Q: A tryptophan on a loop, alongside a helical stretch bearing leucines and lysines, marks this site on 2-hydroxychromene-2-carboxylate isomerase from Actinomycetes. The target sequence is: MKKPPRLYFSLRSPFSWMAVRQLEERLPDAHEFIEYIPFWEPDARSQAALEQAGGEFHYSLMSKAKHLYILQDTKRLAERFGYQMKWPIDIDPWWELPHLAWIKAKQLGIQREYYQAVIAARWERGEDICEPEVLRSTLANAGLPVEPLVTAVDDEEIRAEGVAALLNIYHDDVFGVPYFKIGRHRFWGRDRLEDFMAVLVPELEKAMERKGVNA

The starting design, a three-helix minibinder, is: MSELEEYQEVFNEAIDRLDDILDDDDDDDDDGDSEDDAWLLRLIEAYFDGYIDEFKDLVREYKRR

In silico complex, binder last:
Amino acid sequence: MKKPPRLYFSLRSPFSWMAVRQLEERLPDAHEFIEYIPFWEPDARSQAALEQAGGEFHYSLMSKAKHLYILQDTKRLAERFGYQMKWPIDIDPWWELPHLAWIKAKQLGIQREYYQAVIAARWERGEDICEPEVLRSTLANAGLPVEPLVTAVDDEEIRAEGVAALLNIYHDDVFGVPYFKIGRHRFWGRDRLEDFMAVLVPELEKAMERKGVNA
Amino acid sequence: MSELEEYQEVFNEAIDRLDDILDDDDDDDDDGDSEDDAWLLRLIEAYFDGYIDEFKDLVREYKRR
């Protein structure tokens, strides 16, 4: 059995936000065919569990020059694509909170609704999705279950699922997001979306032919 | 306005002007914007360097003009 295509994404990265948005505009049912895996810098508890399981997470520091480039690049991309964009301020961000909440949302079958509400809070409104009260408000306004998602960081099963995601990151040699993996192909960055689609679309067409469904 | 909203407002103002701030050929000495632009660049750099207290102080001083 072939492994499904994988998309490593984050709620942190603006390029991940743009890539997921553009992918789903092209393939509204992308979640049916692509395994979405969250990528985030683990807290001390998840880091310890990851190491005990034989994995590693390597965070790459970014130079000042690259930070300035990214600010300019995201500005021109947002203007080109007509996206509303507002940069958030990250002070001591706890990335476990929004990302384990996404894993819980996936368990509940609402990961799409959760992602859309939370990523808009971060990238369209610049809100601090790592602050529990902000996340609560975001979820309530979206009509989503609040306490199961916000308390996902205290759920042992969800924490174990988080470590499994971190192991996938490690074993697939993922170093940043967005990151696409399909068969032998690996594509890193929003600007590789078209290359990923060029491999993905023929594979989807083959899968539909085997099921006897002609799109 | 919350403290975080104020930091975000100024940070996004700096981003809006970043192309002009970084333009090597934009040397206009009779324009007060060049002093503000230097201030905005300092606060961006402080934020990314992890000097959060300096970032907060620079935002606060920028708002005072």

How should its variants be read?

A: Every structure and binding outcome here is a computational prediction, not an observation. Each change is made in the binder and judged against the baseline, the best design so far.

Q: Binder Q8, in helix 1, touches target K86 and G126 and hydrogen-bonds to the backbone of W87 and G126. E45, in helix 2, rests against target K64. Is Q8N/E45D predicted to bind more weakly or more strongly?

A: More weakly. N8 keeps the backbone bonds and adds a hydrogen bond to K86, while D45 forms a salt bridge with K64. These gains don't explain the decline, and neither shortened side chain can be blamed alone.

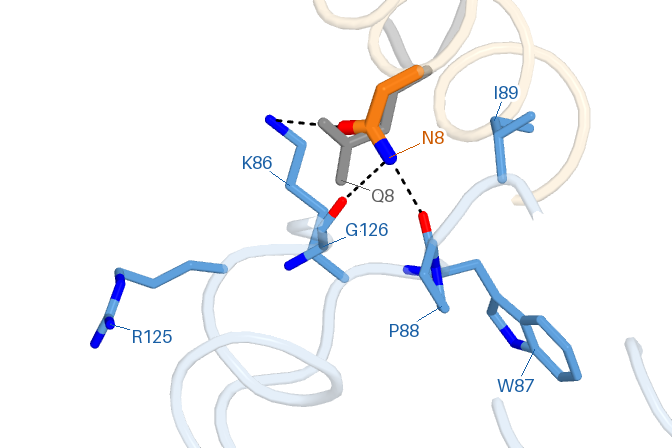
Q8N near target K86, W87 and G126, with the old side chain gray, the new one orange and target residues blue. Each close-up shows one of several predicted models, with close polar atoms joined by dashes; the description keeps to bonds found in a majority of the models.

Q: How does Q8W, at that same glutamine, stack up against the baseline?

A: Behind it, in the model. W8 keeps the backbone bonds and reaches target I89, but binder L4 loses I89 and N12 no longer lies against target W87. The bulky ring may crowd out its neighbours.

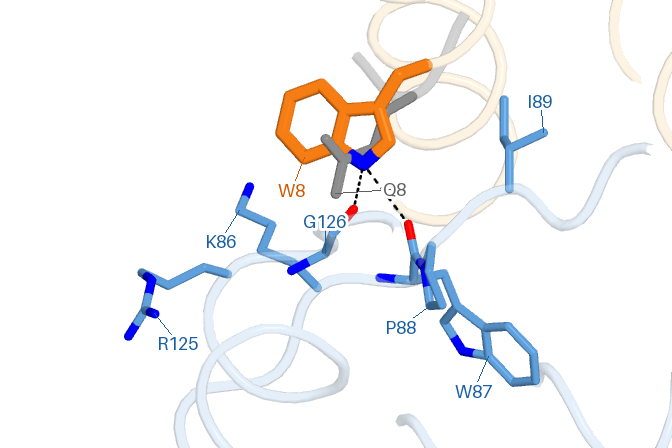
Q8W beside target K86, W87, I89 and G126.

Q: In helix 1, N12 touches target W87 and hydrogen-bonds to its backbone, while D16 makes a backbone hydrogen bond with target K75. True or false: N12T/D16Y would favor binding.

A: False; it is predicted to disfavor binding. Y16 keeps the K75 bond, but T12 only grazes target K86, and binder I15 also leaves W87. Threonine may be too short to replace the amide, though the two changes aren't separated.

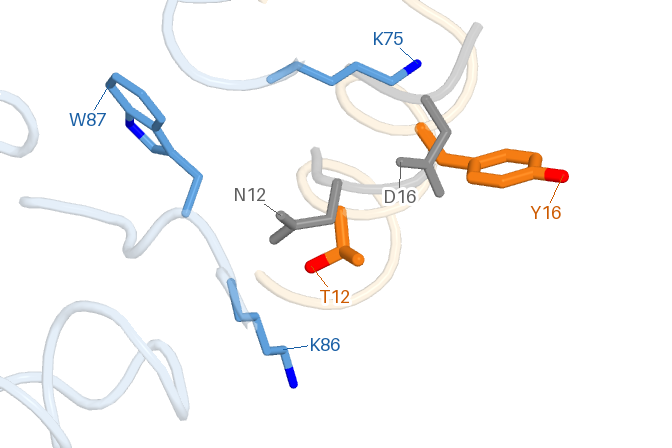
N12T/D16Y with target K75, K86 and W87.

Q: I44, in helix 2, sits against target L71. Would I44V be a step backward?

A: No, the prediction is more like standing still. V44 just brushes target L68 and L71, so the extra carbon of isoleucine seems to contribute little. The baseline keeps I44.

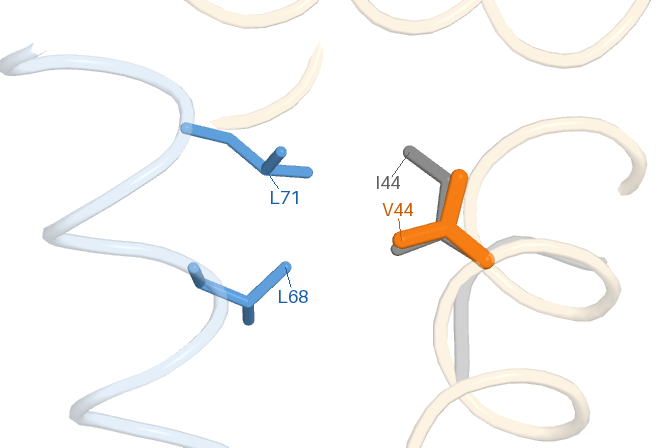
I44V near target L68 and L71.

Q: F55, in helix 3, leans on target I89. In the model, does F55I tighten or loosen the complex?

A: It loosens it greatly, leaving no reliable placement for the binder. Isoleucine is hydrophobic too, so the ring's reach and shape probably matter, either against I89 or within the binder's own core.

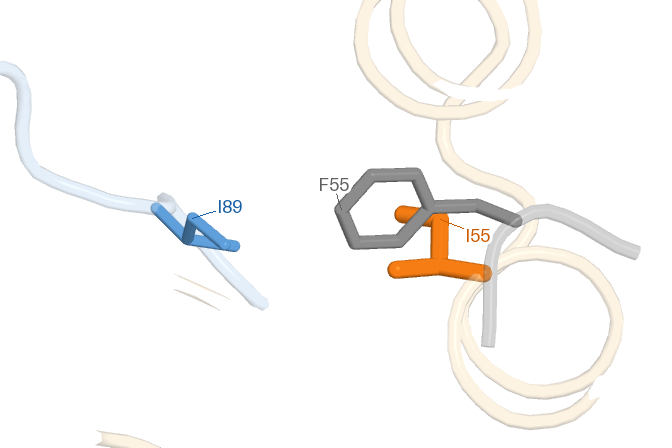
F55I beside target I89.

Q: In helix 1, I15 meets target L71 and W87, and L18 meets target L71 and Q72. Is predicted binding better after I15L/L18V, or not?

A: Not. It's much worse. L15 keeps both partners, but V18 retains only Q72. Valine may fall short of the hydrophobic patch at L71, although the altered shape at 15 could also contribute.

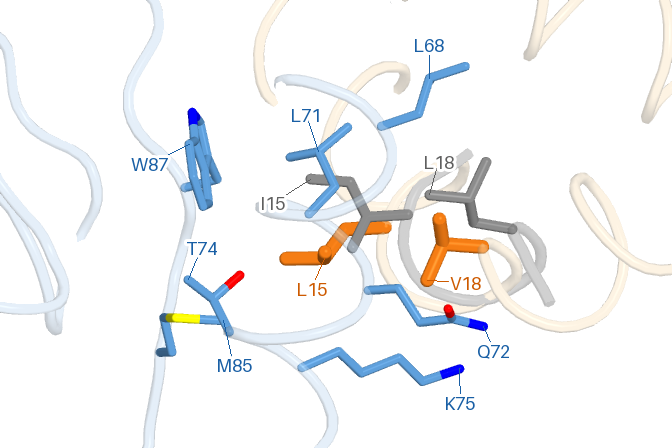
I15L/L18V with target L71, Q72 and W87.

Q: F11, in helix 1, lies against target W87 and I89, and D16 has its backbone bond with K75. Would F11N/D16A bind more weakly or more strongly?

A: Far more weakly, the model suggests, and it finds no convincing arrangement for the complex. Replacing a ring between two hydrophobic partners with a small amide is the likelier cause, but D16A isn't cleared.

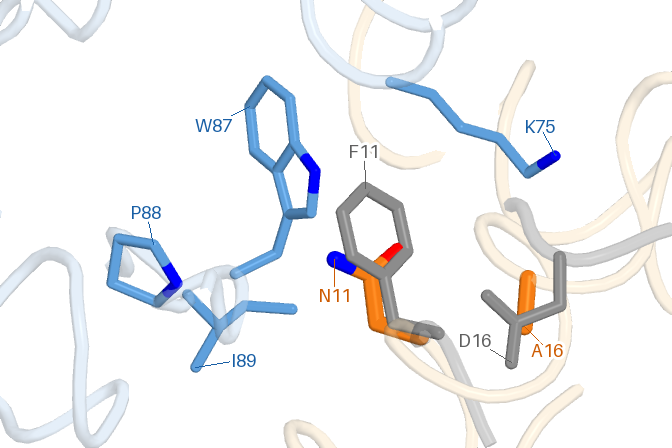
F11N/D16A near target K75, W87 and I89.

Q: L4, early in helix 1, touches target I89. How does L4F compare with the baseline?

A: Roughly level in predicted binding. F4 keeps I89 and also reaches target D128, but a ring presumably gains little from an acidic neighbour. The starting design remains the baseline.

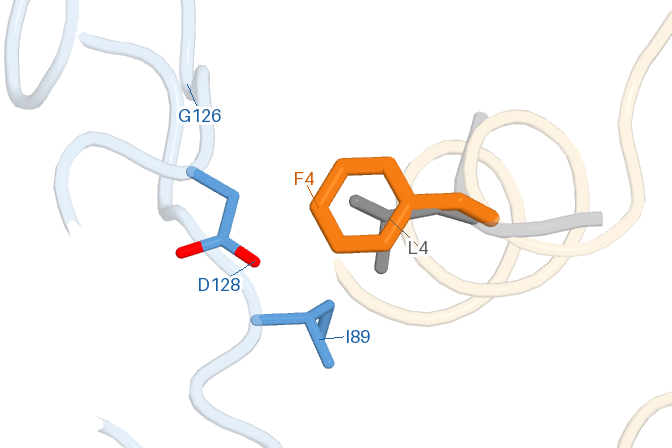
L4F with target I89 and D128.

Q: Q8 still touches target K86 and G126 and bonds to the backbone of W87 and G126. True or false: Q8V would favor binding.

A: True, by a large predicted margin. V8 gives up those hydrogen bonds and nestles against target K86 and I89. Binder F11 gains target L71, and L4 gains D128. Given the asparagine and tryptophan variants, this spot appears to suit a compact nonpolar group that lets its neighbours settle. Q8V enters the baseline.

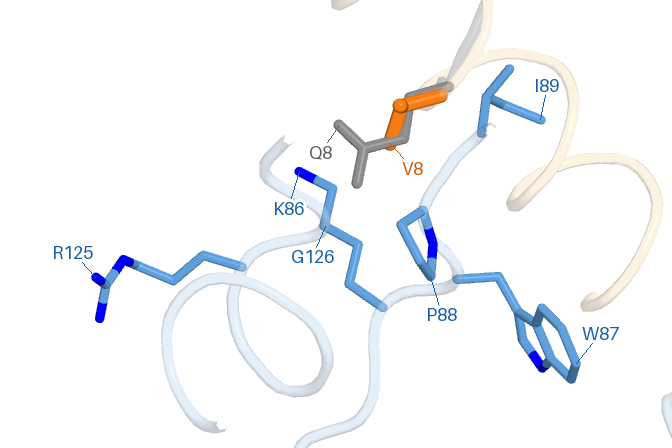
Q8V beside target K86, W87, I89 and G126.

Q: L22, further along helix 1, rests on target Q72. Would L22D be a step backward?

A: Yes, modelled binding worsens. D22 makes no lasting contact with the target. A short, charged side chain probably prefers water to covering the glutamine as leucine does.

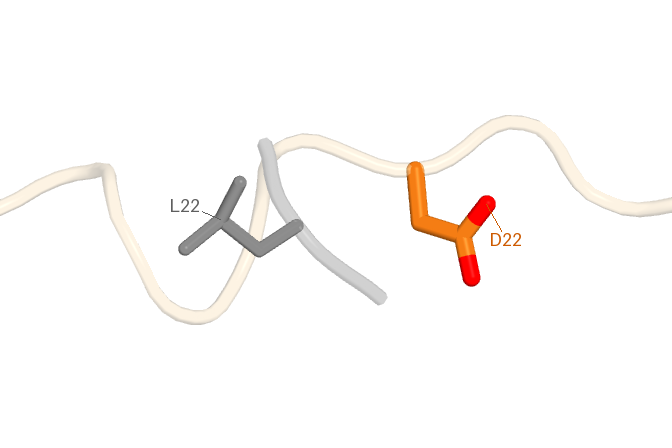
L22D, with the old binder overlaid on the new pose and no target residue near enough to draw.

Q: L18 touches target L71 and Q72, while L41, in helix 2, has no consistent contact in this baseline. Does L18V/L41F tighten or loosen the modelled complex?

A: It loosens it severely, and no dependable binding position emerges. Both variants containing V18 fare badly, which casts suspicion on it, but each has a second change. Here, the larger F41 might disturb helix packing.

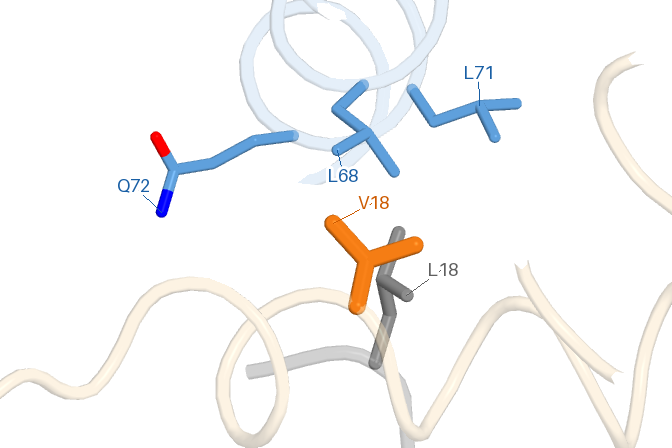
L18V near target L68, L71 and Q72.

Q: S2, in the loop at the binder's start, doesn't engage the target. Is binding better after S2T, or not?

A: Not better; essentially unchanged in the prediction. T2 stays clear of the target too, which plausibly explains it. The baseline keeps S2.

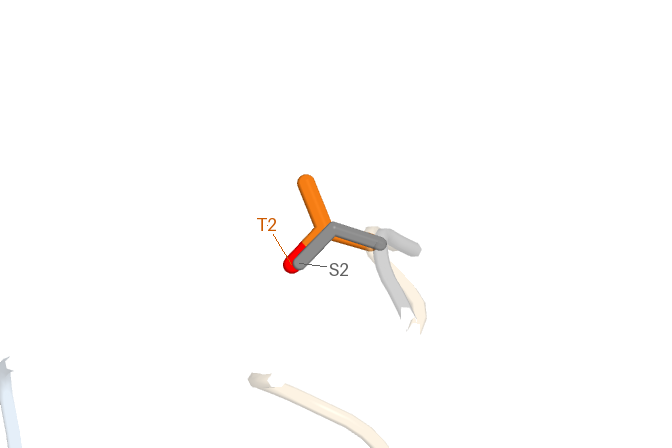
S2T, with no target residue close enough to show.

Q: In helix 2, E45 touches target K64, and Y47 touches target I89 and hydrogen-bonds to the backbone of D90. Is E45V/Y47F expected to bind more weakly or more strongly?

A: Much more weakly. V45 and F47 still touch K64 and I89 respectively, but the D90 bond disappears along with the tyrosine hydroxyl. Binder D49 also loses a salt bridge with K64. Either the missing hydroxyl or the reduced negative charge near that lysine could be responsible.

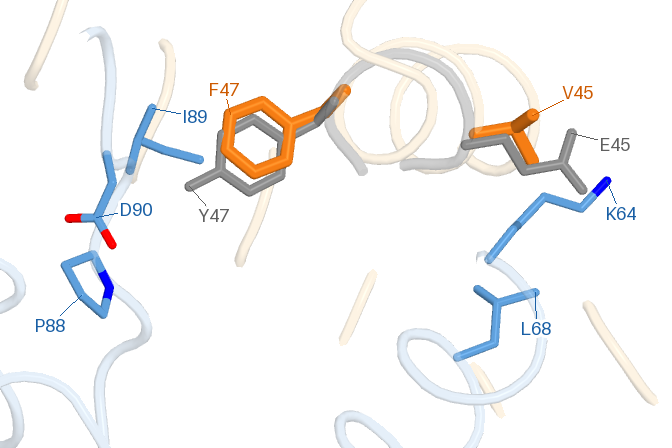
E45V/Y47F with target K64, I89 and D90.

Q: L18 meets target L71 and Q72, and F48, in helix 2, covers target H67 and L71. How does L18I/F48S stack up against the baseline?

A: Ahead of it, by prediction. I18 keeps both partners. S48 fits against target K64, H67 and L68 and hydrogen-bonds to H67, which binder Y47 now touches too. This comes despite binder I15 losing L71 and D49 trading its K64 salt bridge for simple contact. Serine may let helix 2 sit more snugly, but neither change earns the credit alone. Both join the baseline.

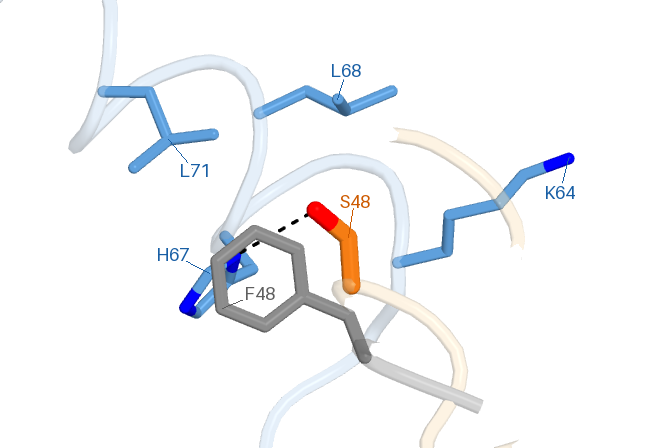
F48S among target K64, H67, L68 and L71.

Q: S48 now touches target K64, H67 and L68 and bonds to H67. True or false: S48H would favor binding.

A: False; predicted binding declines. H48 keeps the H67 bond and adds others to the backbone of target M62 and K64, but loses L68. Binder L4, I15 and D49 each lose a contact, though I15 and L41 pick up others. A ring here may shift the binder enough to outweigh the extra bonds.

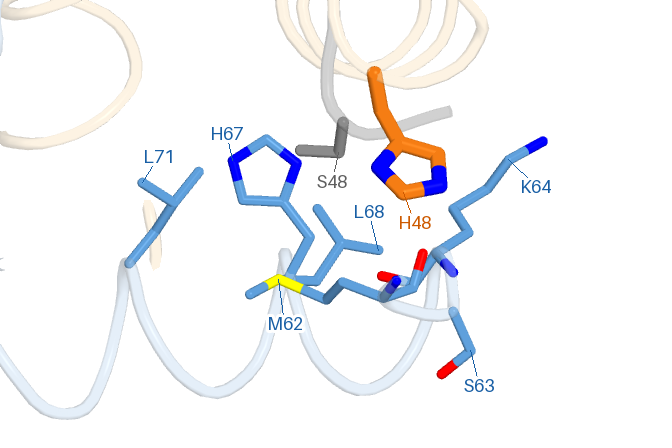
S48H near target M62, S63, K64 and H67.

Q: L4 currently touches target I89 and D128. Would L4K be a step backward?

A: No, the model has it holding steady. K4 exchanges that packing for salt bridges with target D128 and E131. Leucine, phenylalanine and lysine all seem tolerable here, probably because this edge is exposed to water. L4 stays.

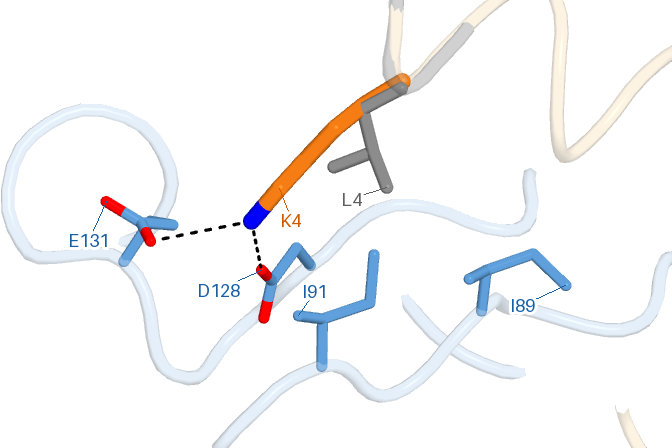
L4K with target I89, D128 and E131.

Q: V59, in helix 3, makes no sustained contact with the target. Does V59L tighten or loosen the computed complex?

A: It loosens it markedly. L59 only skims target I89. Binder Y47 gains target L71, but binder Y7, F11 and I15 lose I91, L71 and K75 respectively. The larger side chain may push the binder's helices out of position.

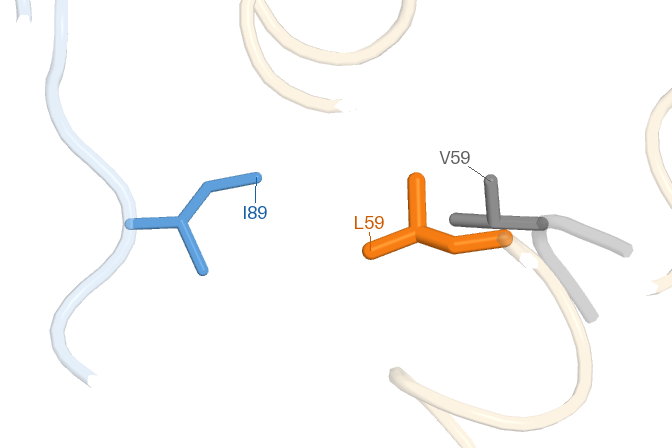
V59L near target I89.

Q: Which design comes out best overall?

A: Q8V/L18I/F48S, predicted to bind far better than the starting design, with a confidently modelled interface. Its sequence is: MSELEEYVEVFNEAIDRIDDILDDDDDDDDDGDSEDDAWLLRLIEAYSDGYIDEFKDLVREYKRR

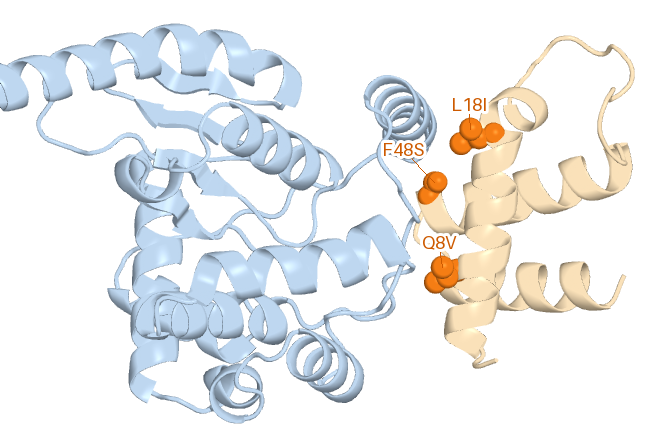
The final complex, with the target pale blue, the binder pale orange and side chains that differ from the start as orange spheres.

Q: What does this target want from a binder?

A: The predictions favor hydrophobic cover for target L71, W87 and I89: aromatic rings at binder positions 11 and 55, a compact valine at 8, and isoleucine or leucine at 18 beside isoleucine at 15. Leucine at 22 suits target Q72.

The favored polar partners, supported less directly, are binder N12 and Y47 for the backbone of target W87 and D90, a small serine at 48 for H67, D19 for Q72 and K75, and acidic side chains near K64. Positions 2, 4 and 44 tolerate the changes tried.

The predictions argue against tryptophan at 8, histidine at 48, aspartate at 22, isoleucine at 55 and leucine at 59, and suggest caution with valine at 18. Across these variants, a good fit appears to count for more than added hydrogen bonds or salt bridges.